Target, a bacterial tetratricopeptide repeat protein: MEMNEQLHQKIVKLCEEGDQFAELQQMSEAIAFYQRALELVPEPKEKWSAATWIYGTLGDTYFLIKNYEDAIRSLEYALKCPDGNENPFLLLRLGESFYELGEFEKAKAYLYKAYQIEDYKIFFQEDDKYFKLIIELI

Starting minibinder, 90 residues: MSDELLTVEEAVDLLEEYAGEDDDEDLEELVEYFSELAEEDPDEEVEITEEEFEELFASRQYRRKARVFVRRFGPIYGLKMFADFAREVR

Co-folded model of the target and the binder:
């Protein structure tokens, strides 16, 4: 599946601008640029790898500012996009977001899926509480 | 037919060559990520060919984008996601 080169470059540029703001800890601006990039992705959006990246990045950014509800919404869309449902980093962030909302059975399911793909190493940079939730399943 | 996929060690060699020529901080950071992986498994395949690597990393914009993908999603999955994102032009 291919998109027009000029459209693709515009999407890439908007994502790059969002990344620059995120590096400056200006997360509201970053989110706005990612959302603008997502608007340019052709319908149906879930057929494009660009959507996997943009929804995943939005979910990660929402998680970092502790907006776990929007993180879940974005990450669930990313899982429907190309290769999204097998991406352990998306599964990790989704599980962590459910954990933070007290949805522990859902958190356990997604965190365990991430563990099954990447082992405990994916938890290295994460709060210990997330791995501790699934340790009984190992 | 496509060229063979790069190994992690081959990716490090290419990244070091490009980083040295251009004094590029994004590429230097990528070298660090892939070198750590190469210490454990230098023969592991990354999900791009040498031809794709050269095409993608010729662009400063794409070098920066690749660094963001790798930093966020790790060297193997991050690079795969970056390449898939870039391939949608083709």

The site runs from the target's N-terminal residues and first helix (H8, V12, E16, D19), across W53, T57 and D60, to a stretch spanning D83 to L90. The binder faces it with helices 4 and 5. The structures and every gain or loss in binding come from computation, and none has been checked by experiment. All mutations are in the binder, and each mutant is compared with the reference, meaning the best design up to that point.

V89G is predicted to be highly favorable for binding. V89, on helix 5, rests against the target's E5 and H8, whereas glycine only grazes those residues and M3. Less contact gives a better result, which suggests that the branched side chain crowds the target's N-terminal end. This mutant becomes the reference.

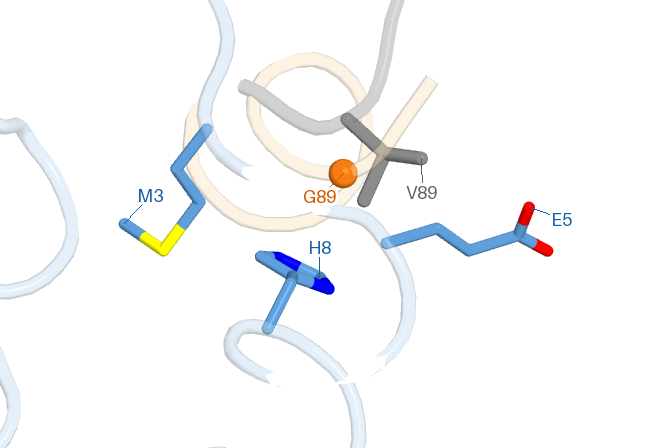
V89G beside the target's M3, E5 and H8, with the old side chain in gray, the new one in orange and target residues in blue. In every panel, a dashed line is a polar contact in that particular model; the discussion ignores those that don't recur across predictions.

All told, the D84N mutant is expected to bind the target no differently. D84, also on helix 5, sits close to the like charge of the target's D83, and asparagine replaces that repulsion with a hydrogen bond. The chemistry looks sensible, but it brings no clear gain here and is not kept.

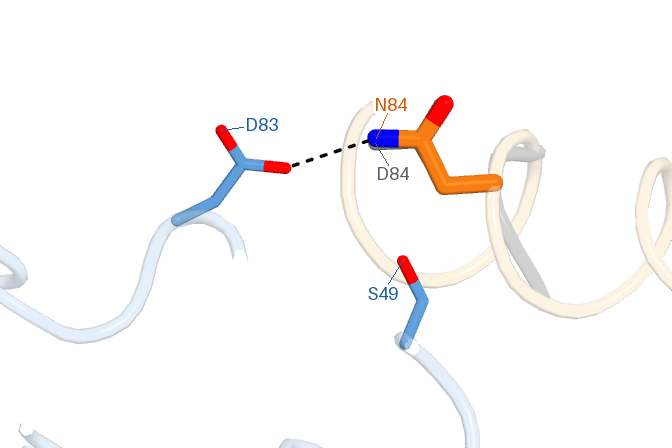
D84N with the target's S49 and D83.

After G89L, the predicted affinity is much lower. Where glycine lay lightly against the target's M3, E5 and H8, there is now no reliable model of the complex to inspect. With glycine ahead of both valine and leucine, lack of room is the likely explanation, and G89 stays.

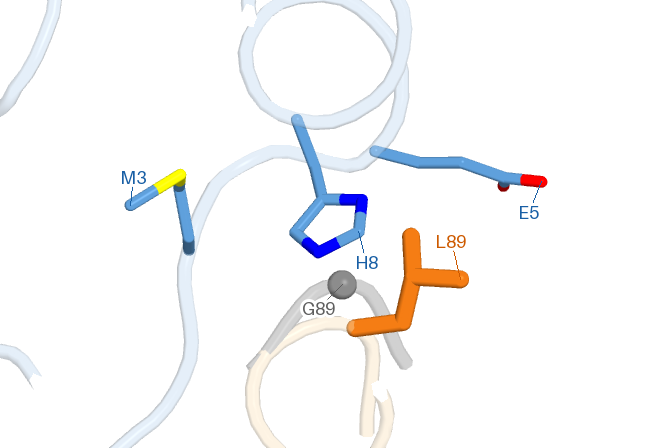
G89L with the target's M3, E5 and H8.

In the modelled complex, the F69M mutant binds about as favorably as the reference. Both side chains lie against the target's W53 from helix 4, so a flexible hydrophobic chain seems to cover the indole as well as an aromatic ring does. The reference is unchanged.

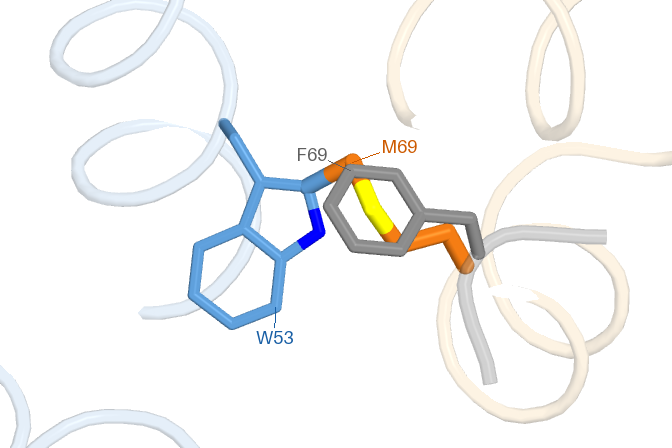
F69M with the target's W53.

R72E/A86I/R90W is predicted to be very unfavorable for binding. In the reference, R72 touches the target's W53, hydrogen bonds to T57 and forms a salt bridge with D60, while A86 and R90 only skim the target's H8 and E2. The mutant yields no dependable bound structure. Glutamate facing D60 could be repulsive, and the two bulkier residues could crowd the area near G89, but these effects cannot be separated. The set is dropped.

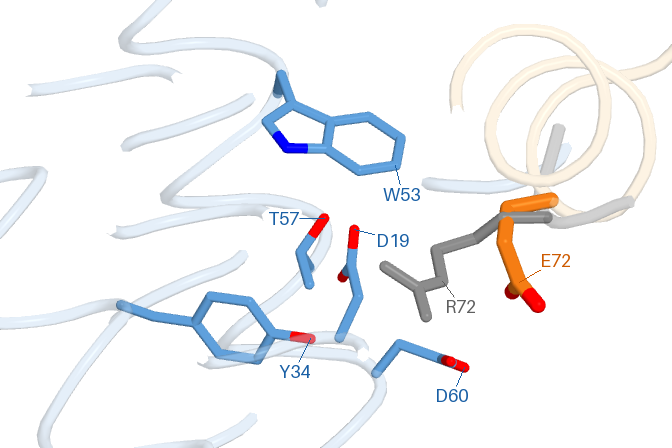
R72E laid onto the earlier design's pose, with the target's D19, Y34, W53, T57 and D60.

Overall, the Y18A/F69M/D84N mutant is computed to bind more strongly. M69 again lies on the target's W53 and N84 again hydrogen bonds to its D83, while position 18, on helix 1, has no lasting contact with the target as either residue. F69M and D84N were each neutral alone, and Y18A is not tested by itself, so the contacts do not tell us whether the gain comes from Y18A or from the combination. All three go into the reference.

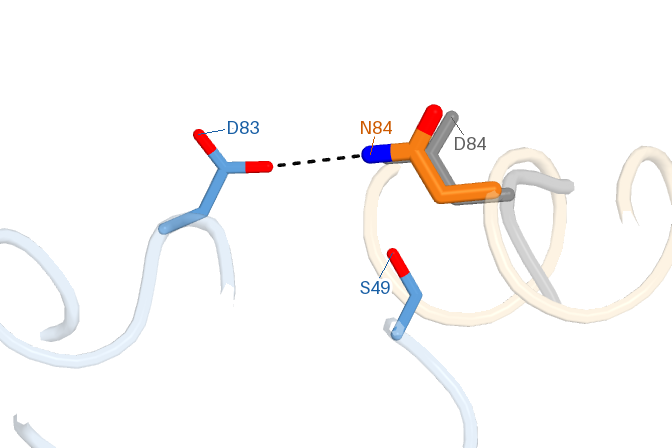
D84N in the triple mutant, with the target's S49 and D83.

With R64K/R72Y/N84L, the expected affinity falls sharply. R64 had a salt bridge with the target's E16, which lysine hardly reaches. Y72 leans on the target's W53 and D60 but lacks arginine's salt bridge and its hydrogen bond to T57, and L84 cannot hydrogen bond to the target's D83. Losing polar partners across so acidic a surface plausibly adds up, though no single mutation can be blamed. None is kept.

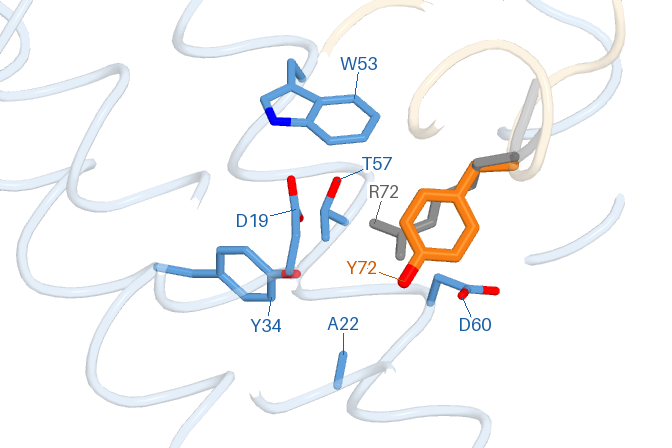
R72Y with the target's D19, A22, Y34, W53, T57 and D60.

In simulations, the M69F/R72N/F73M mutant binds about as well as the reference. F69 keeps the contact with the target's W53, and M73 covers the same W53, F89 and L90 as F73 did. N72 retains only the W53 contact, so the salt bridge to the target's D60 appears dispensable, at least in this combination. The reference stands.

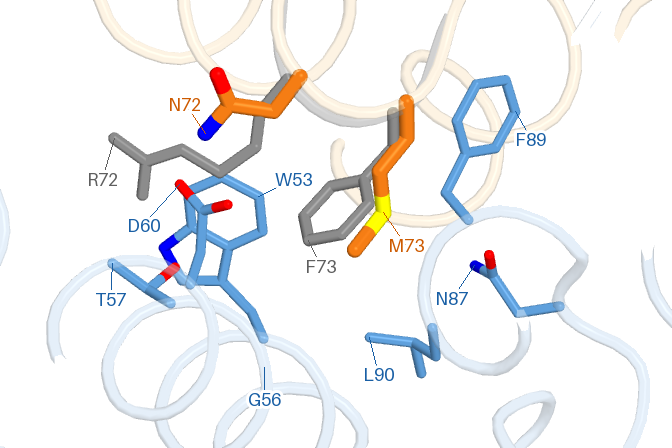
F73M and R72N with the target's W53, G56, T57, D60, N87, F89 and L90.

S59N is predicted to be neutral for binding. The position is in the loop before helix 4, and neither serine nor asparagine engages the target consistently. S59 is retained.

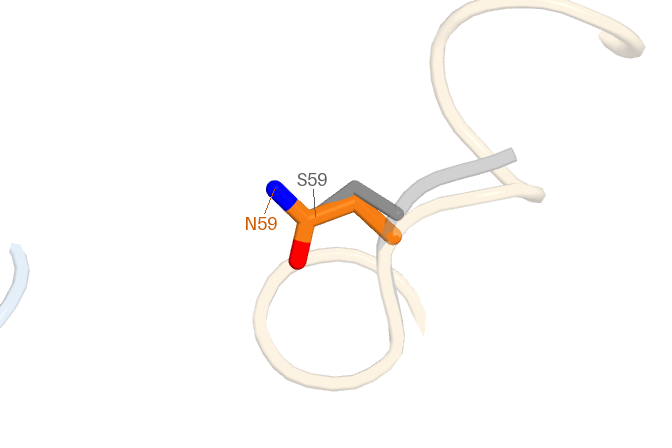
S59N, with no target residue near enough to draw.

On balance, the K65L mutant is modelled as binding more strongly. K65, on helix 4, forms a salt bridge with the target's D19 and lies against W53. Leucine gives up the bridge and keeps the W53 contact, so a nonpolar side chain may suit the spot beside this ring better than a charged one. Nearby contacts shift too: the binder's Q61 gains a hydrogen bond to the target's Q9, while its V68, R72 and F73 ease off W53. L65 joins the reference.

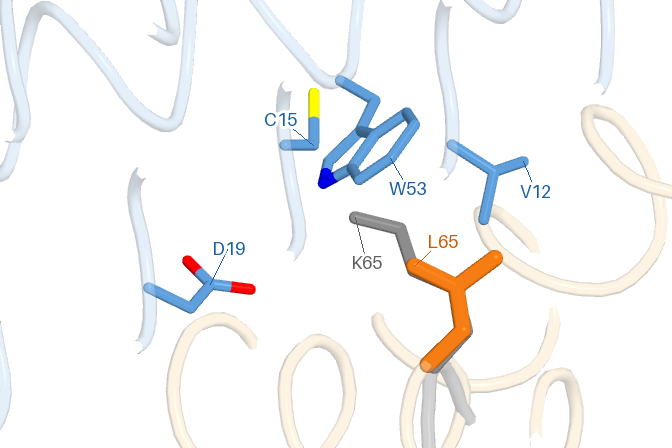
K65L with the target's V12, C15, D19 and W53.

After S59N on this new background, the computed affinity is about the same. The loop residue still finds no regular partner on the target. A hydrogen bond appears between the binder's Q61 and the target's E16 without evident benefit, and the mutation is left out.

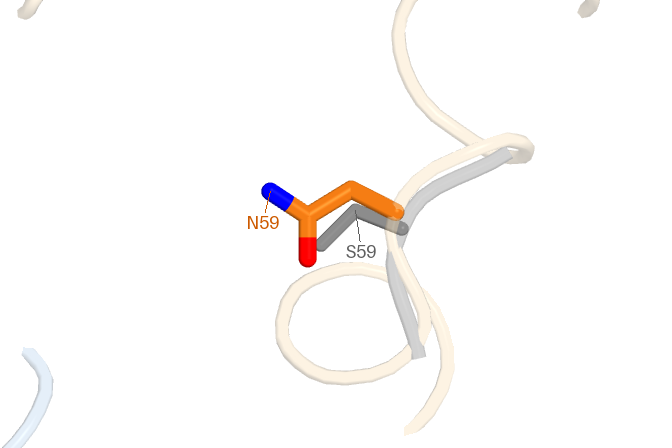
S59N on the L65 background, with no target residue within drawing range.

In the simulated complex, the Q61F/R64H/R90H mutant binds far less favorably than the reference. F61 still touches the target's V12 but cannot make the hydrogen bond to Q9. H64 meets the target's E16 without a salt bridge, and position 90 remains marginal at its E2. The lost polar contacts on helix 4 are a reasonable suspect, although the mutations are not tested separately. The set is discarded.

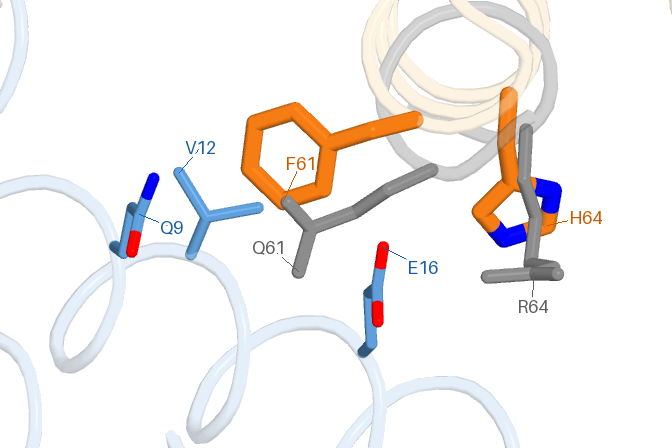
Q61F and R64H with the target's Q9, V12 and E16.

A19I is expected to be neutral for binding. Neither residue at this helix 1 position stays in contact with the target. The salt bridge from the binder's R64 to the target's E16 disappears as well, which cautions against blaming earlier losses on that bridge alone. A19 stays.

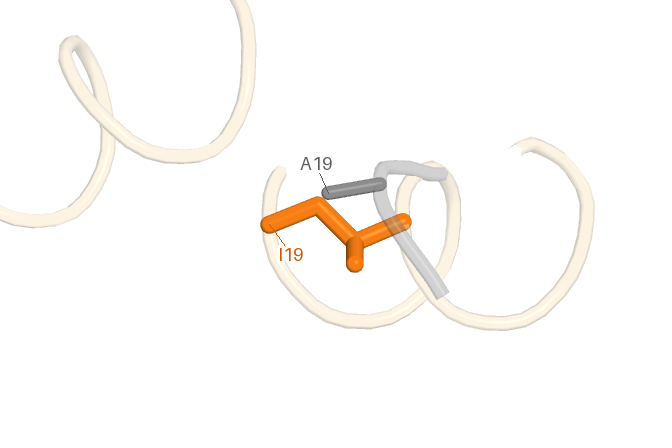
A19I, with no target residue close enough to show.

Taken as a whole, the F85H mutant is predicted to bind much more weakly. F85, on helix 5, nestles among the target's H8, I11, V12, A50 and W53, with a backbone hydrogen bond to H8. Histidine keeps most of this but no longer reaches I11, and the bond from the binder's Q61 to the target's Q9 is also lost. A smaller, more polar ring probably fills this largely hydrophobic pocket poorly and costs more to bury. F85 remains.

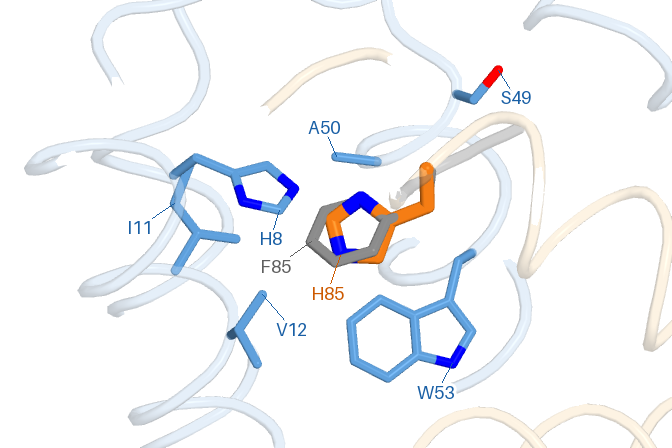
F85H with the target's H8, I11, V12, S49, A50 and W53.

Following R60P/Q61E/Y77S, the modelled affinity is essentially unchanged. Binder position 60 has no persistent contact before or after. E61 lets go of the target's Q9 and V12, and S77 only brushes the target's N87 and P88, where tyrosine lay against both and I117. These contacts at the edges of the site seem expendable, and the reference is unchanged.

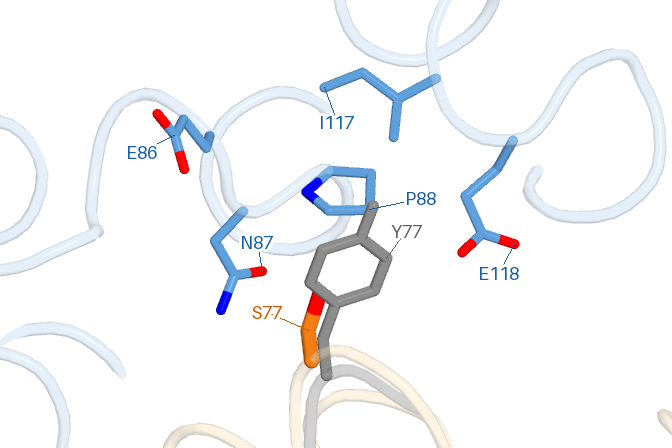
Y77S in the triple mutant, with the target's E86, N87, P88, I117 and E118.

In simulations, the Y77S single mutant also binds about as favorably as the reference. The ring's contacts with the target's N87, P88 and I117 largely vanish, while the binder's K80 gains a salt bridge with the target's E86 and its M81 picks up T52, which may compensate. Y77 is kept.

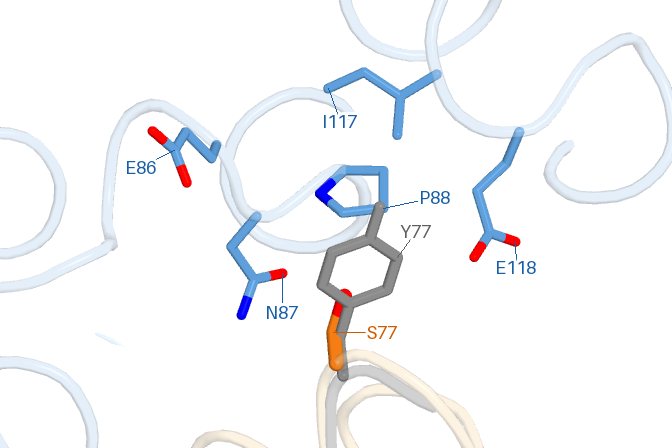
Y77S alone, with the target's E86, N87, P88, I117 and E118.

The best design overall carries Y18A/F69M/K65L/D84N/V89G. It has a confidently modelled interface and is predicted to bind far better than the start: MSDELLTVEEAVDLLEEAAGEDDDEDLEELVEYFSELAEEDPDEEVEITEEEFEELFASRQYRRLARVMVRRFGPIYGLKMFANFAREGR

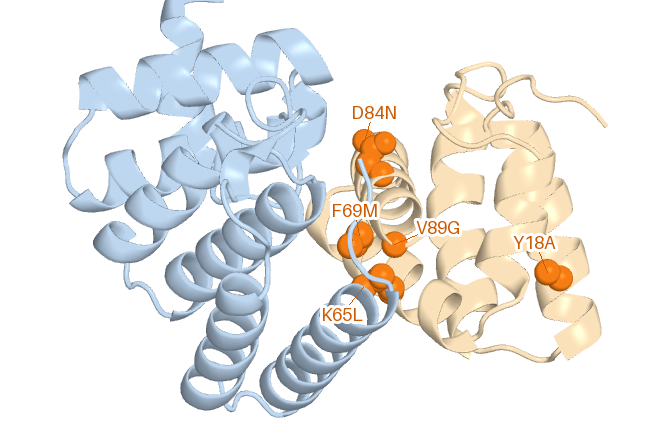
The final complex, with the target in pale blue, the binder in pale orange and the side chains that differ from the start as orange spheres.

For this target, the predictions favor a hydrophobic center around its W53, with room left at its N-terminal end. The clearest preferences in the binder are phenylalanine at 85 for the pocket by the target's I11, V12 and A50, glycine at 89, and leucine over lysine at 65. Binder positions 69 and 73 accept either phenylalanine or methionine, and M81 adds further cover for the target's W53.

Around that center, the final model pairs the binder's R64 with the target's E16, R72 with D19 and D60, and both K80 and N84 with D83. The binder's E88 hydrogen bonds to the target's M3, S49 and A50, but it is never mutated, so its importance is untested. Binder positions 59 and 77 and the helix 1 position 19 tolerate the changes tried. The predictions argue against bulk at 89 and histidine at 85 and, less firmly, against an acid at 72 or removing several polar contacts with the target's acidic residues at once.